The binder covers a surface near the target's N-terminus, made of a loop, the helical stretches on either side and a patch of a later helix. Tyrosines and leucines lie there among charged side chains. The target is a DNA-binding transcriptional regulator of the AcrR family, possibly a single domain of it, and the binder is a nanobody.

Target sequence: MKPNAEEYYNPSREYLSRLINALKEKRYSMTEISRRIGVSRGTIYNHLRDESDPRYRPHPYTLQFALEKLLGEDKSNI

Starting nanobody: QVQLQESGGGLVQAGGSLRLSCAASGSVSSLNSAGWYRQAPGKQREFVAISILSYAMYAGSVKGRFTISRDNAKNTVYLQMNSLEPEDTAVYYCNVPQKGRSYWGQGTQVTVSA

Predicted complex (target, then binder):
């Protein structure tokens, strides 16, 4: 998949949550995700705040794309 | 704009099967992700299944019984529901993100009798 924010960006908190949980099902830890995509755990957690929290901000497409690329990797070689 | 049409709901006895469809029309590019949610009367809408690229994830209560799939040539997402239980009774909604927006269908009723 090639990046295309105009076509693929999904800013919903629910989608980000599902994407993170899918990576956890594939046995990624939050620490491993953070290291692989170069985004701090704190930054990721801030985008998962309750949407009613005034500090909530939707995630950027760059975070979405990085997580989607990580999800698409083949982890079977372990 | 994208329009979603769910179909395939109905009344079925416990242990039975149904296949839900969600056809996307309008200004639709390729479907990279799609999801199914459900809402029983008096309850909050809950997650059922999501397809993200080639990966599928399920709510624990449906894992092993439900299968999500997509046919990108038809811009359609499916939910195969097997071994249905009365607790699966709900209105089922599909959700498709496109072009920075999140689209929802009107829902299809699934009723599972004992």
């Amino acid at each position: 998949m090639k990046p295309n924010a105009e076509e693929y960006y999904n800013p919903s908190r629910e989608y980000l949550s599902r994407l993170i949980n899918a990576l956890k099902e594939k046995r990624y830890s939050m620490t491993e995700i953070s290291r692989r995509i170069g985004v701090s755990r704190g930054t990721i957690y801030n985008h998962l705040r309750d949407e009613s929290d005034p500090r909530y901000r939707p995630h950027p497409y760059t975070l979405q794309f990085a997580l989607e690329k990580l999800l698409g990797e083949d982890k079977s070689n372990i | 704009q994208v329009q979603l049409q769910e179909s395939g709901g109905g009344l079925v006895q416990a242990g039975g099967s149904l296949r839900l469809s969600c056809a996307a029309s309008g200004s639709v590019s390729s479907l990279n992700s799609a999801g199914w949610y459900r809402q029983a009367p008096g309850k909050q809408r809950e997650f059922v299944a999501i397809s993200i690229l080639s990966y599928a994830m399920y709510a624990g209560s449906v894992k092993g019984r439900f299968t999500i799939s997509r046919d990108n040539a038809k811009n359609t997402v499916y939910l195969q529901m097997n071994s249905l239980e009365p607790e699966d009774t709900a209105v089922y909604y599909c959700n498709v993100p496109q072009k920075g927006r999140s689209y929802w269908g009107q829902g299809t009723q699934v009723t599972v009798s004992a």

Every structure and binding effect described here is computed, not measured. Residues are numbered sequentially along each chain, without an antibody numbering scheme. Each design is made from, and compared with, the working design: the best so far, initially the starting nanobody.

## Design 1

The binder's L53, in CDR2, packs against the target's M1 and E68. What does L53G do?

Prediction: Affinity is expected to fall sharply, and no reliable binding pose emerges. Glycine removes the side chain and makes the backbone more flexible, probably costing both packing and loop shape.

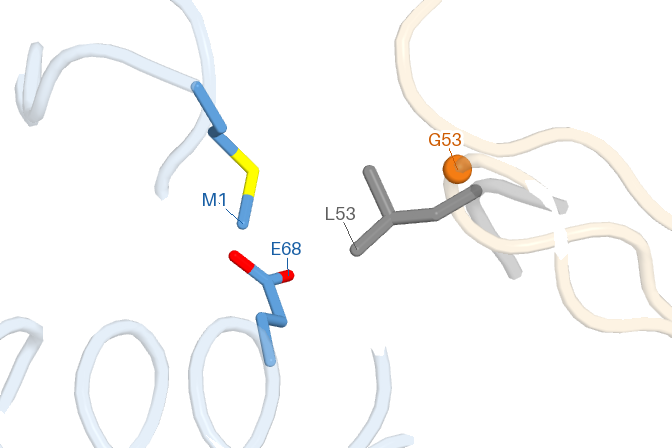
L53G near target M1 and E68, with the old side chain gray, the new one orange and target residues blue. Only one of the repeated predictions is pictured each time, with dashes for its possible hydrogen bonds; only those that persist from model to model count as bonds in the text.

## Design 2

In CDR2, I52 packs against target Y15, L19 and L71, while Y55 lies against A22, K26 and L71 and hydrogen-bonds to E25. How do I52V and Y55R fare together?

Prediction: The pair is expected to reduce affinity greatly, leaving the pose uncertain. Valine may underfill a hydrophobic patch, and arginine replaces a flat ring with a positive charge near target K26. Either could be responsible.

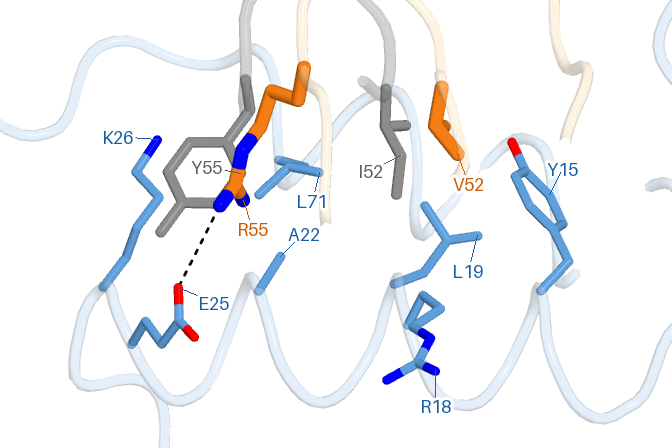
I52V and Y55R with target Y15, L19, A22, E25, K26 and L71.

## Design 3

V28, in CDR1, has no lasting target contact, while I52 sits on target Y15, L19 and L71. What follows from V28I with I52L?

Prediction: Predicted affinity decreases, and the binder cannot be placed with confidence. Leucine matches isoleucine in size but branches differently, so the patch may be sensitive to shape, though V28I could contribute.

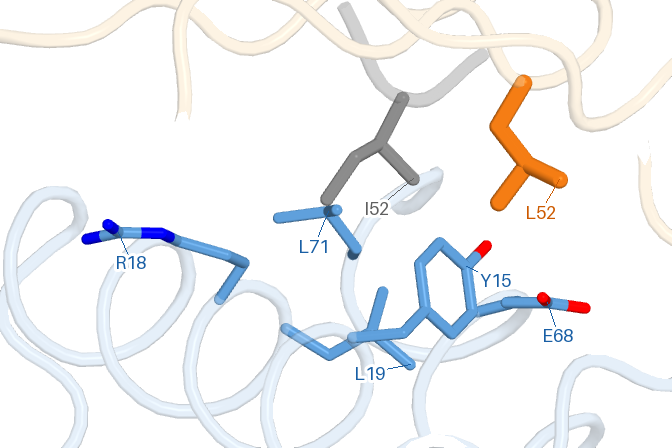
I52L with target Y15, R18, L19, E68 and L71.

## Design 4

S33, in CDR1, rests against target Y15, and G100, in CDR3, makes a backbone hydrogen bond with target Y9. What happens with S33F and G100Y?

Prediction: These swaps are expected to reduce affinity, and they yield no dependable pose. Both put a large ring where a small residue approached the target, so crowding at either site is plausible.

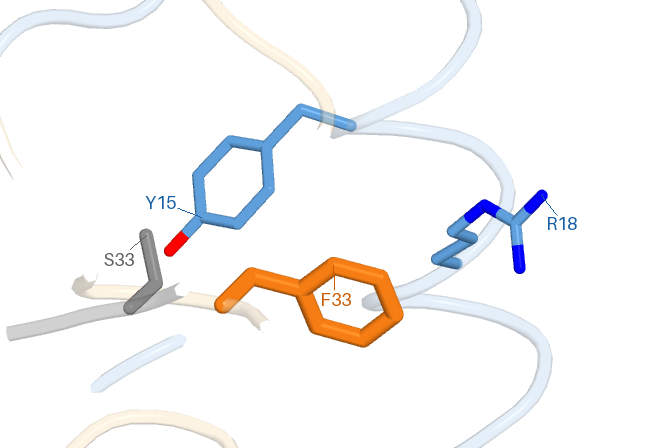
S33F with target Y15 and R18.

## Design 5

S29, in CDR1, hydrogen-bonds to target E7. What is the effect of S29I?

Prediction: Modelled affinity drops, with no clear pose. Isoleucine is bulkier and has no hydroxyl, which probably makes it a poorer neighbor for the glutamate than a small polar residue.

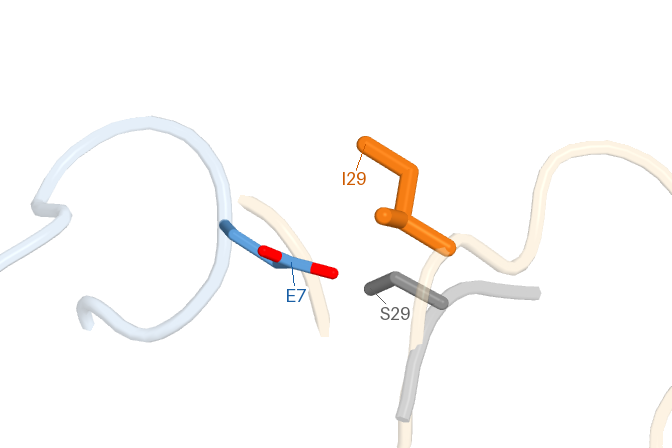
S29I beside target E7.

## Design 6

The ring of Y55 packs against target A22, K26 and L71, and its hydroxyl bonds to E25. How does Y55F compare?

Prediction: Predicted affinity decreases. Phenylalanine keeps the ring contacts but loses the bond to E25, and the binder's M57 no longer packs against target R18. Since the swap removes only the hydroxyl, that group appears to help anchor CDR2.

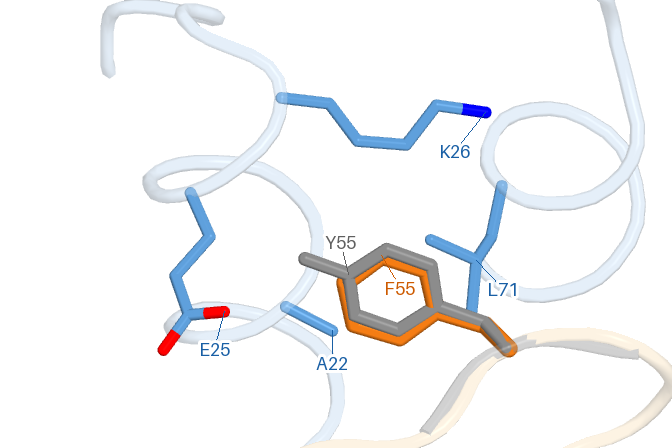
Y55F with target A22, E25, K26 and L71.

## Design 7

S30, in CDR1, grazes target Y8, and Q98, in CDR3, grazes target E7. What comes of S30T with Q98N?

Prediction: Expected affinity is essentially unchanged, and the working design stays as it is. The new residues make the same faint contacts, although binder M57 loses its packing on target E25. Conservative swaps at the rim seem to matter little here.

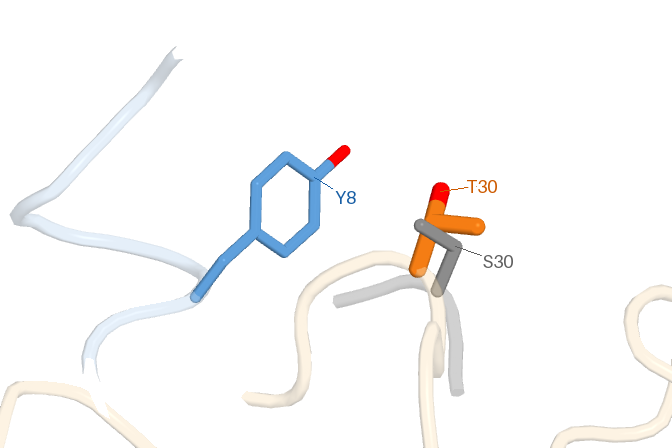
S30T beside target Y8.

## Design 8

N32, in CDR1, packs against target Y8, and I52 against target Y15, L19 and L71. What do N32D and I52V do together?

Prediction: A large loss of affinity is predicted, and no trustworthy pose is found. Aspartate brings negative charge toward an acidic stretch of the target. I52V is shared with design 2, which casts suspicion on the shorter side chain without isolating it.

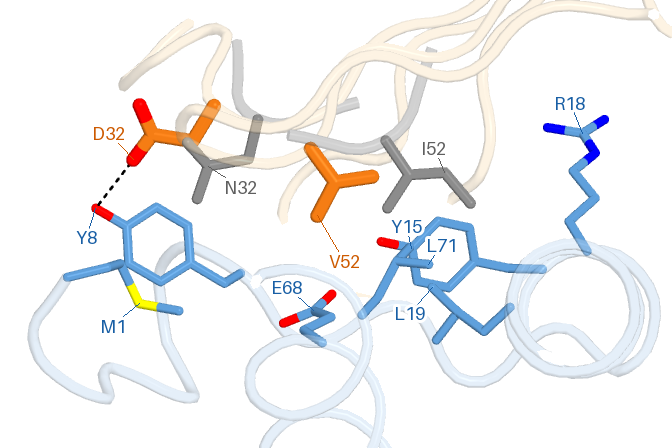
N32D and I52V with target Y8, Y15, L19 and L71.

## Design 9

In CDR3, P97 packs against target N10, and S102 makes no lasting target contact. What is the result of P97L with S102P?

Prediction: The pair is expected to enhance affinity greatly, and this becomes the working design. L97 packs against target E14, Y15 and R18, while P102 stays off the target.

The surrounding contacts shift too. Binder S33 gains a hydrogen bond to R18, and N32 trades its packing on Y8 for a bond to that residue's backbone and packing on Y15. Binder S29 loses its bond to E7, and framework Y37 its packing on E14. Leucine probably fills space against the helix that proline could not reach, though P102 may help by stiffening the loop.

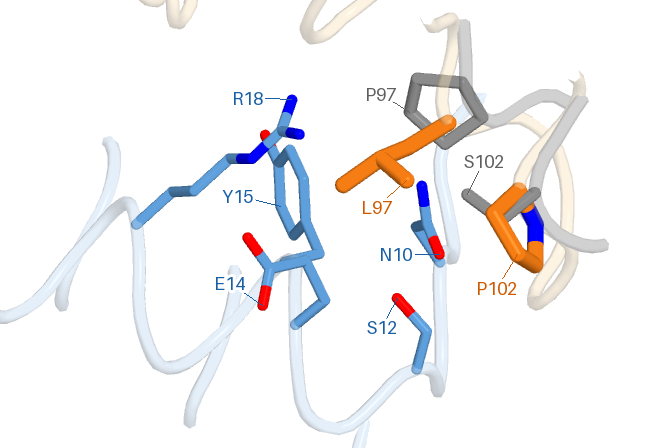
P97L and S102P with target N10, E14, Y15 and R18.

## Design 10

In the working design, CDR3's N95 hydrogen-bonds to target R18, and L97 packs against E14, Y15 and R18. How do N95Q and L97H fare?

Prediction: Predicted affinity decreases steeply. Q95 has no stable target contact, and H97 instead packs against and bonds to target N10. Some starting contacts return, including S29 to target E7, but S33 loses its bond to R18, G100 its backbone bond to N10, and Y55 its packing on E25. The likely cost is the disrupted grip around R18, to which both swaps may contribute.

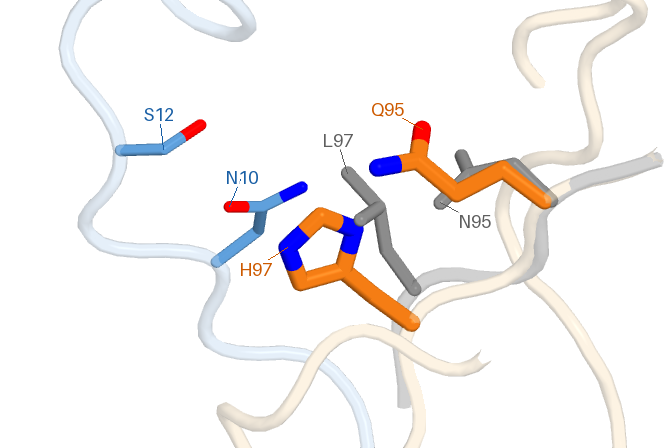
N95Q and L97H with target N10 and S12.

## Design 11

V28 still has no lasting target contact, and S30 now packs against target Y8. What does V28I with S30N bring?

Prediction: Predicted affinity increases, and both swaps are carried into the working design. N30 hydrogen-bonds to the backbone of target E7, while I28 stays clear of the target. The amide's added reach is a plausible cause, but an effect of I28 on loop shape cannot be excluded.

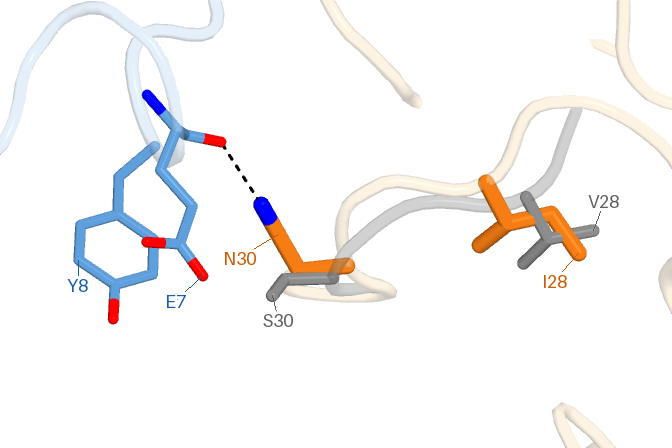
V28I and S30N with target E7 and Y8.

## Design 12

K99, in CDR3, now only brushes target E6, Y9, N10 and P11. What does K99R do?

Prediction: The swap is expected to enhance affinity and joins the working design. R99 keeps the positive charge and makes only glancing contact with Y9, N10 and P11, so the contacts do not explain the gain.

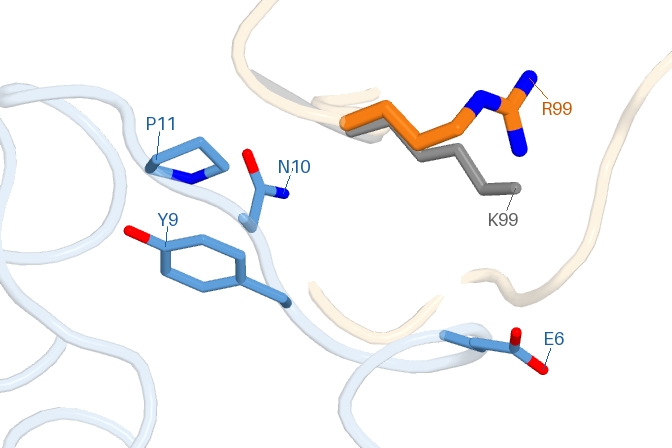
K99R with target E6, Y9, N10 and P11.

## Design 13

S33 packs against target Y15 and bonds to R18, while L53 packs against target E68. What follows from S33A with L53R?

Prediction: Computed affinity falls sharply, and the pose becomes unreliable. Alanine cannot make serine's side-chain hydrogen bond. Arginine could in principle pair with E68, but may fit less well than the compact leucine. The two effects cannot be separated.

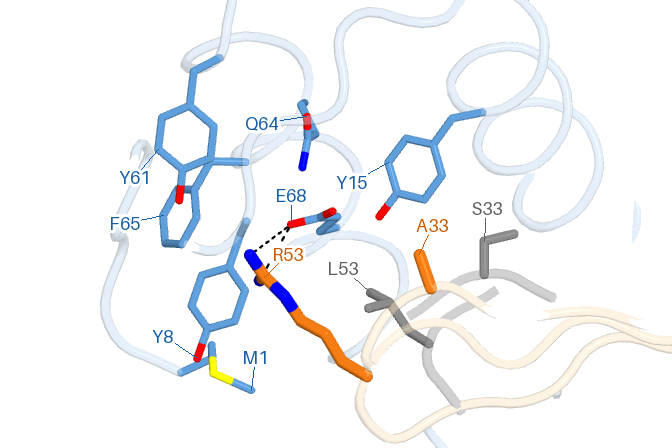
S33A and L53R with target M1, Y8, Y15 and E68.

## Design 14

S54 has no lasting target contact and lies between L53 and Y55 in CDR2. What is the effect of S54P?

Prediction: This swap is expected to reduce affinity severely, with no convincing pose. Lost contacts cannot account for that. Proline restricts the backbone and removes an amide hydrogen, so it may distort the turn that positions its neighbors.

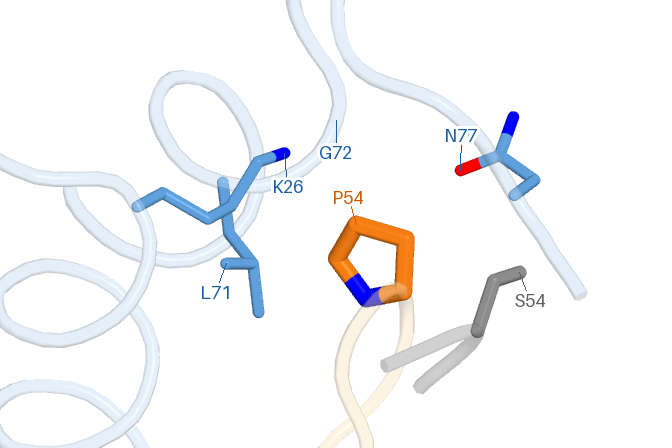
S54P with target K26, L71, G72 and N77.

## Design 15

S29 now makes only light contact with target E7. How does S29D compare?

Prediction: Predicted affinity decreases. D29 brushes E7 just as lightly, so repulsion between the two negative charges is a possible cause. Together with S29I, this suggests that the position suits a small, uncharged side chain.

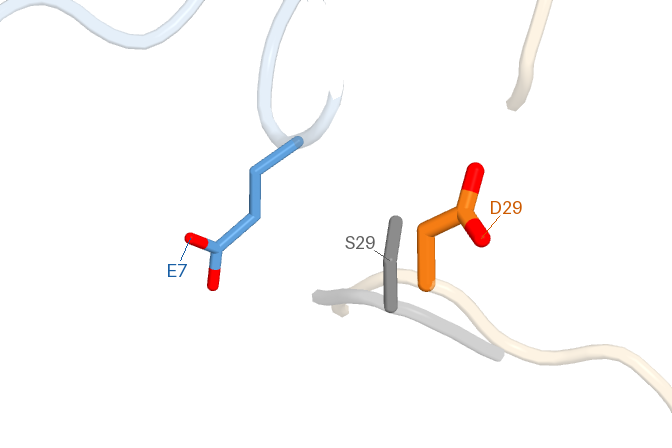
S29D beside target E7.

## Design 16

S51, in CDR2, grazes target R18, and N95 hydrogen-bonds to it. What happens with S51A and N95L?

Prediction: Expected affinity is much lower, and the model settles on no firm pose. Both swaps remove polar groups near the arginine. Losing the N95 bond is the likelier cause, echoing design 10, though N95 is never swapped alone.

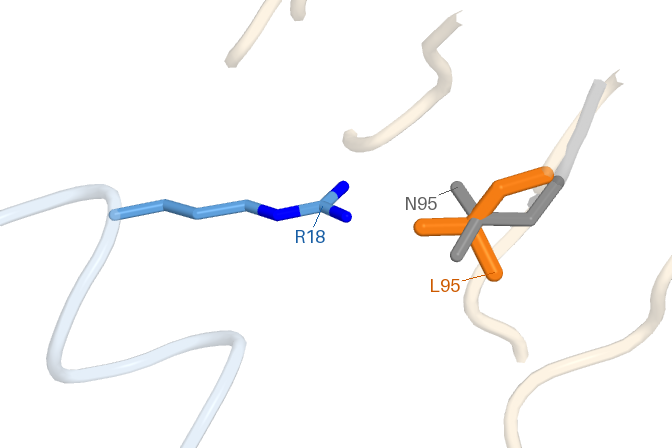
N95L beside target R18.

## Design 17

L97 packs against target E14, Y15 and R18, and its backbone bonds to N10. What does L97T do?

Prediction: Predicted affinity decreases greatly. Like histidine, threonine packs against and bonds to N10 instead of reaching the helix. Binder S33, Y37 and N95 all lose their hydrogen bonds to R18. Starting contacts reappear (S29 to target E7, Y37 to E14, F47 on R18) but evidently do not compensate. Because P102 is retained, this single swap points to leucine itself as a support for the network around R18.

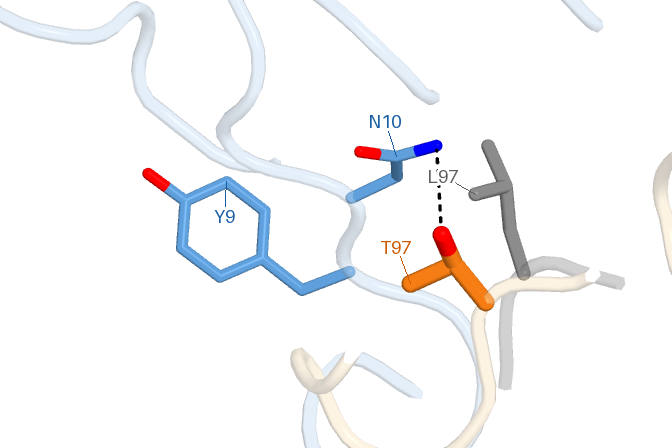
L97T with target Y9 and N10.

## What the target wants

The best design overall is design 12, which carries V28I, S30N, P97L, K99R and S102P. Its predicted affinity is far above that of the starting nanobody, and its interface is modelled with confidence.

Final nanobody: QVQLQESGGGLVQAGGSLRLSCAASGSISNLNSAGWYRQAPGKQREFVAISILSYAMYAGSVKGRFTISRDNAKNTVYLQMNSLEPEDTAVYYCNVLQRGRPYWGQGTQVTVSA

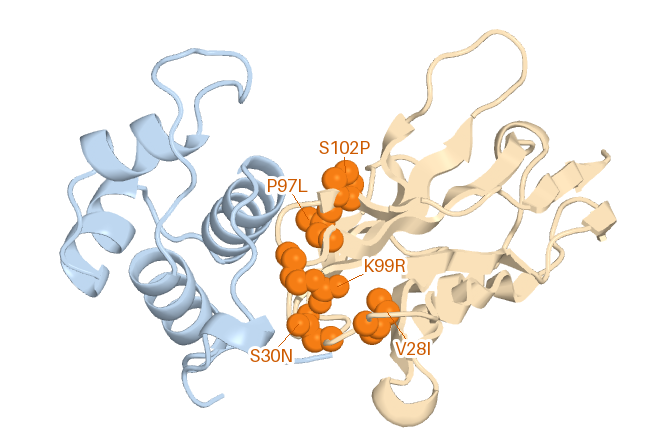
The final complex, with the target pale blue, the binder pale orange and side chains that differ from the start as orange spheres.

The predictions favor an interface centered on target Y15 and R18. Leucine at binder position 97 packs against both, while the polar side chains of S33, Y37 and N95 hydrogen-bond to the arginine.

In CDR2, they favor hydrophobic packing: I50 on target R18, I52 on Y15, L19 and L71, L53 on E68, and M57 along the helix from R18 to E25. Position 55 is best served by tyrosine, whose ring packs while its hydroxyl reaches E25.

At the edge, N30 bonds to the backbone of target E7, and the backbones of L97 and G100 bond to target N10. Arginine is favored over lysine at 99, for no evident structural reason.

The predictions argue against glycine at 53, proline at 54, phenylalanine at 55, threonine at 97, and isoleucine or aspartate at 29. Swapping S33, I52 or N95 also looks unfavorable, though that evidence comes only from paired swaps.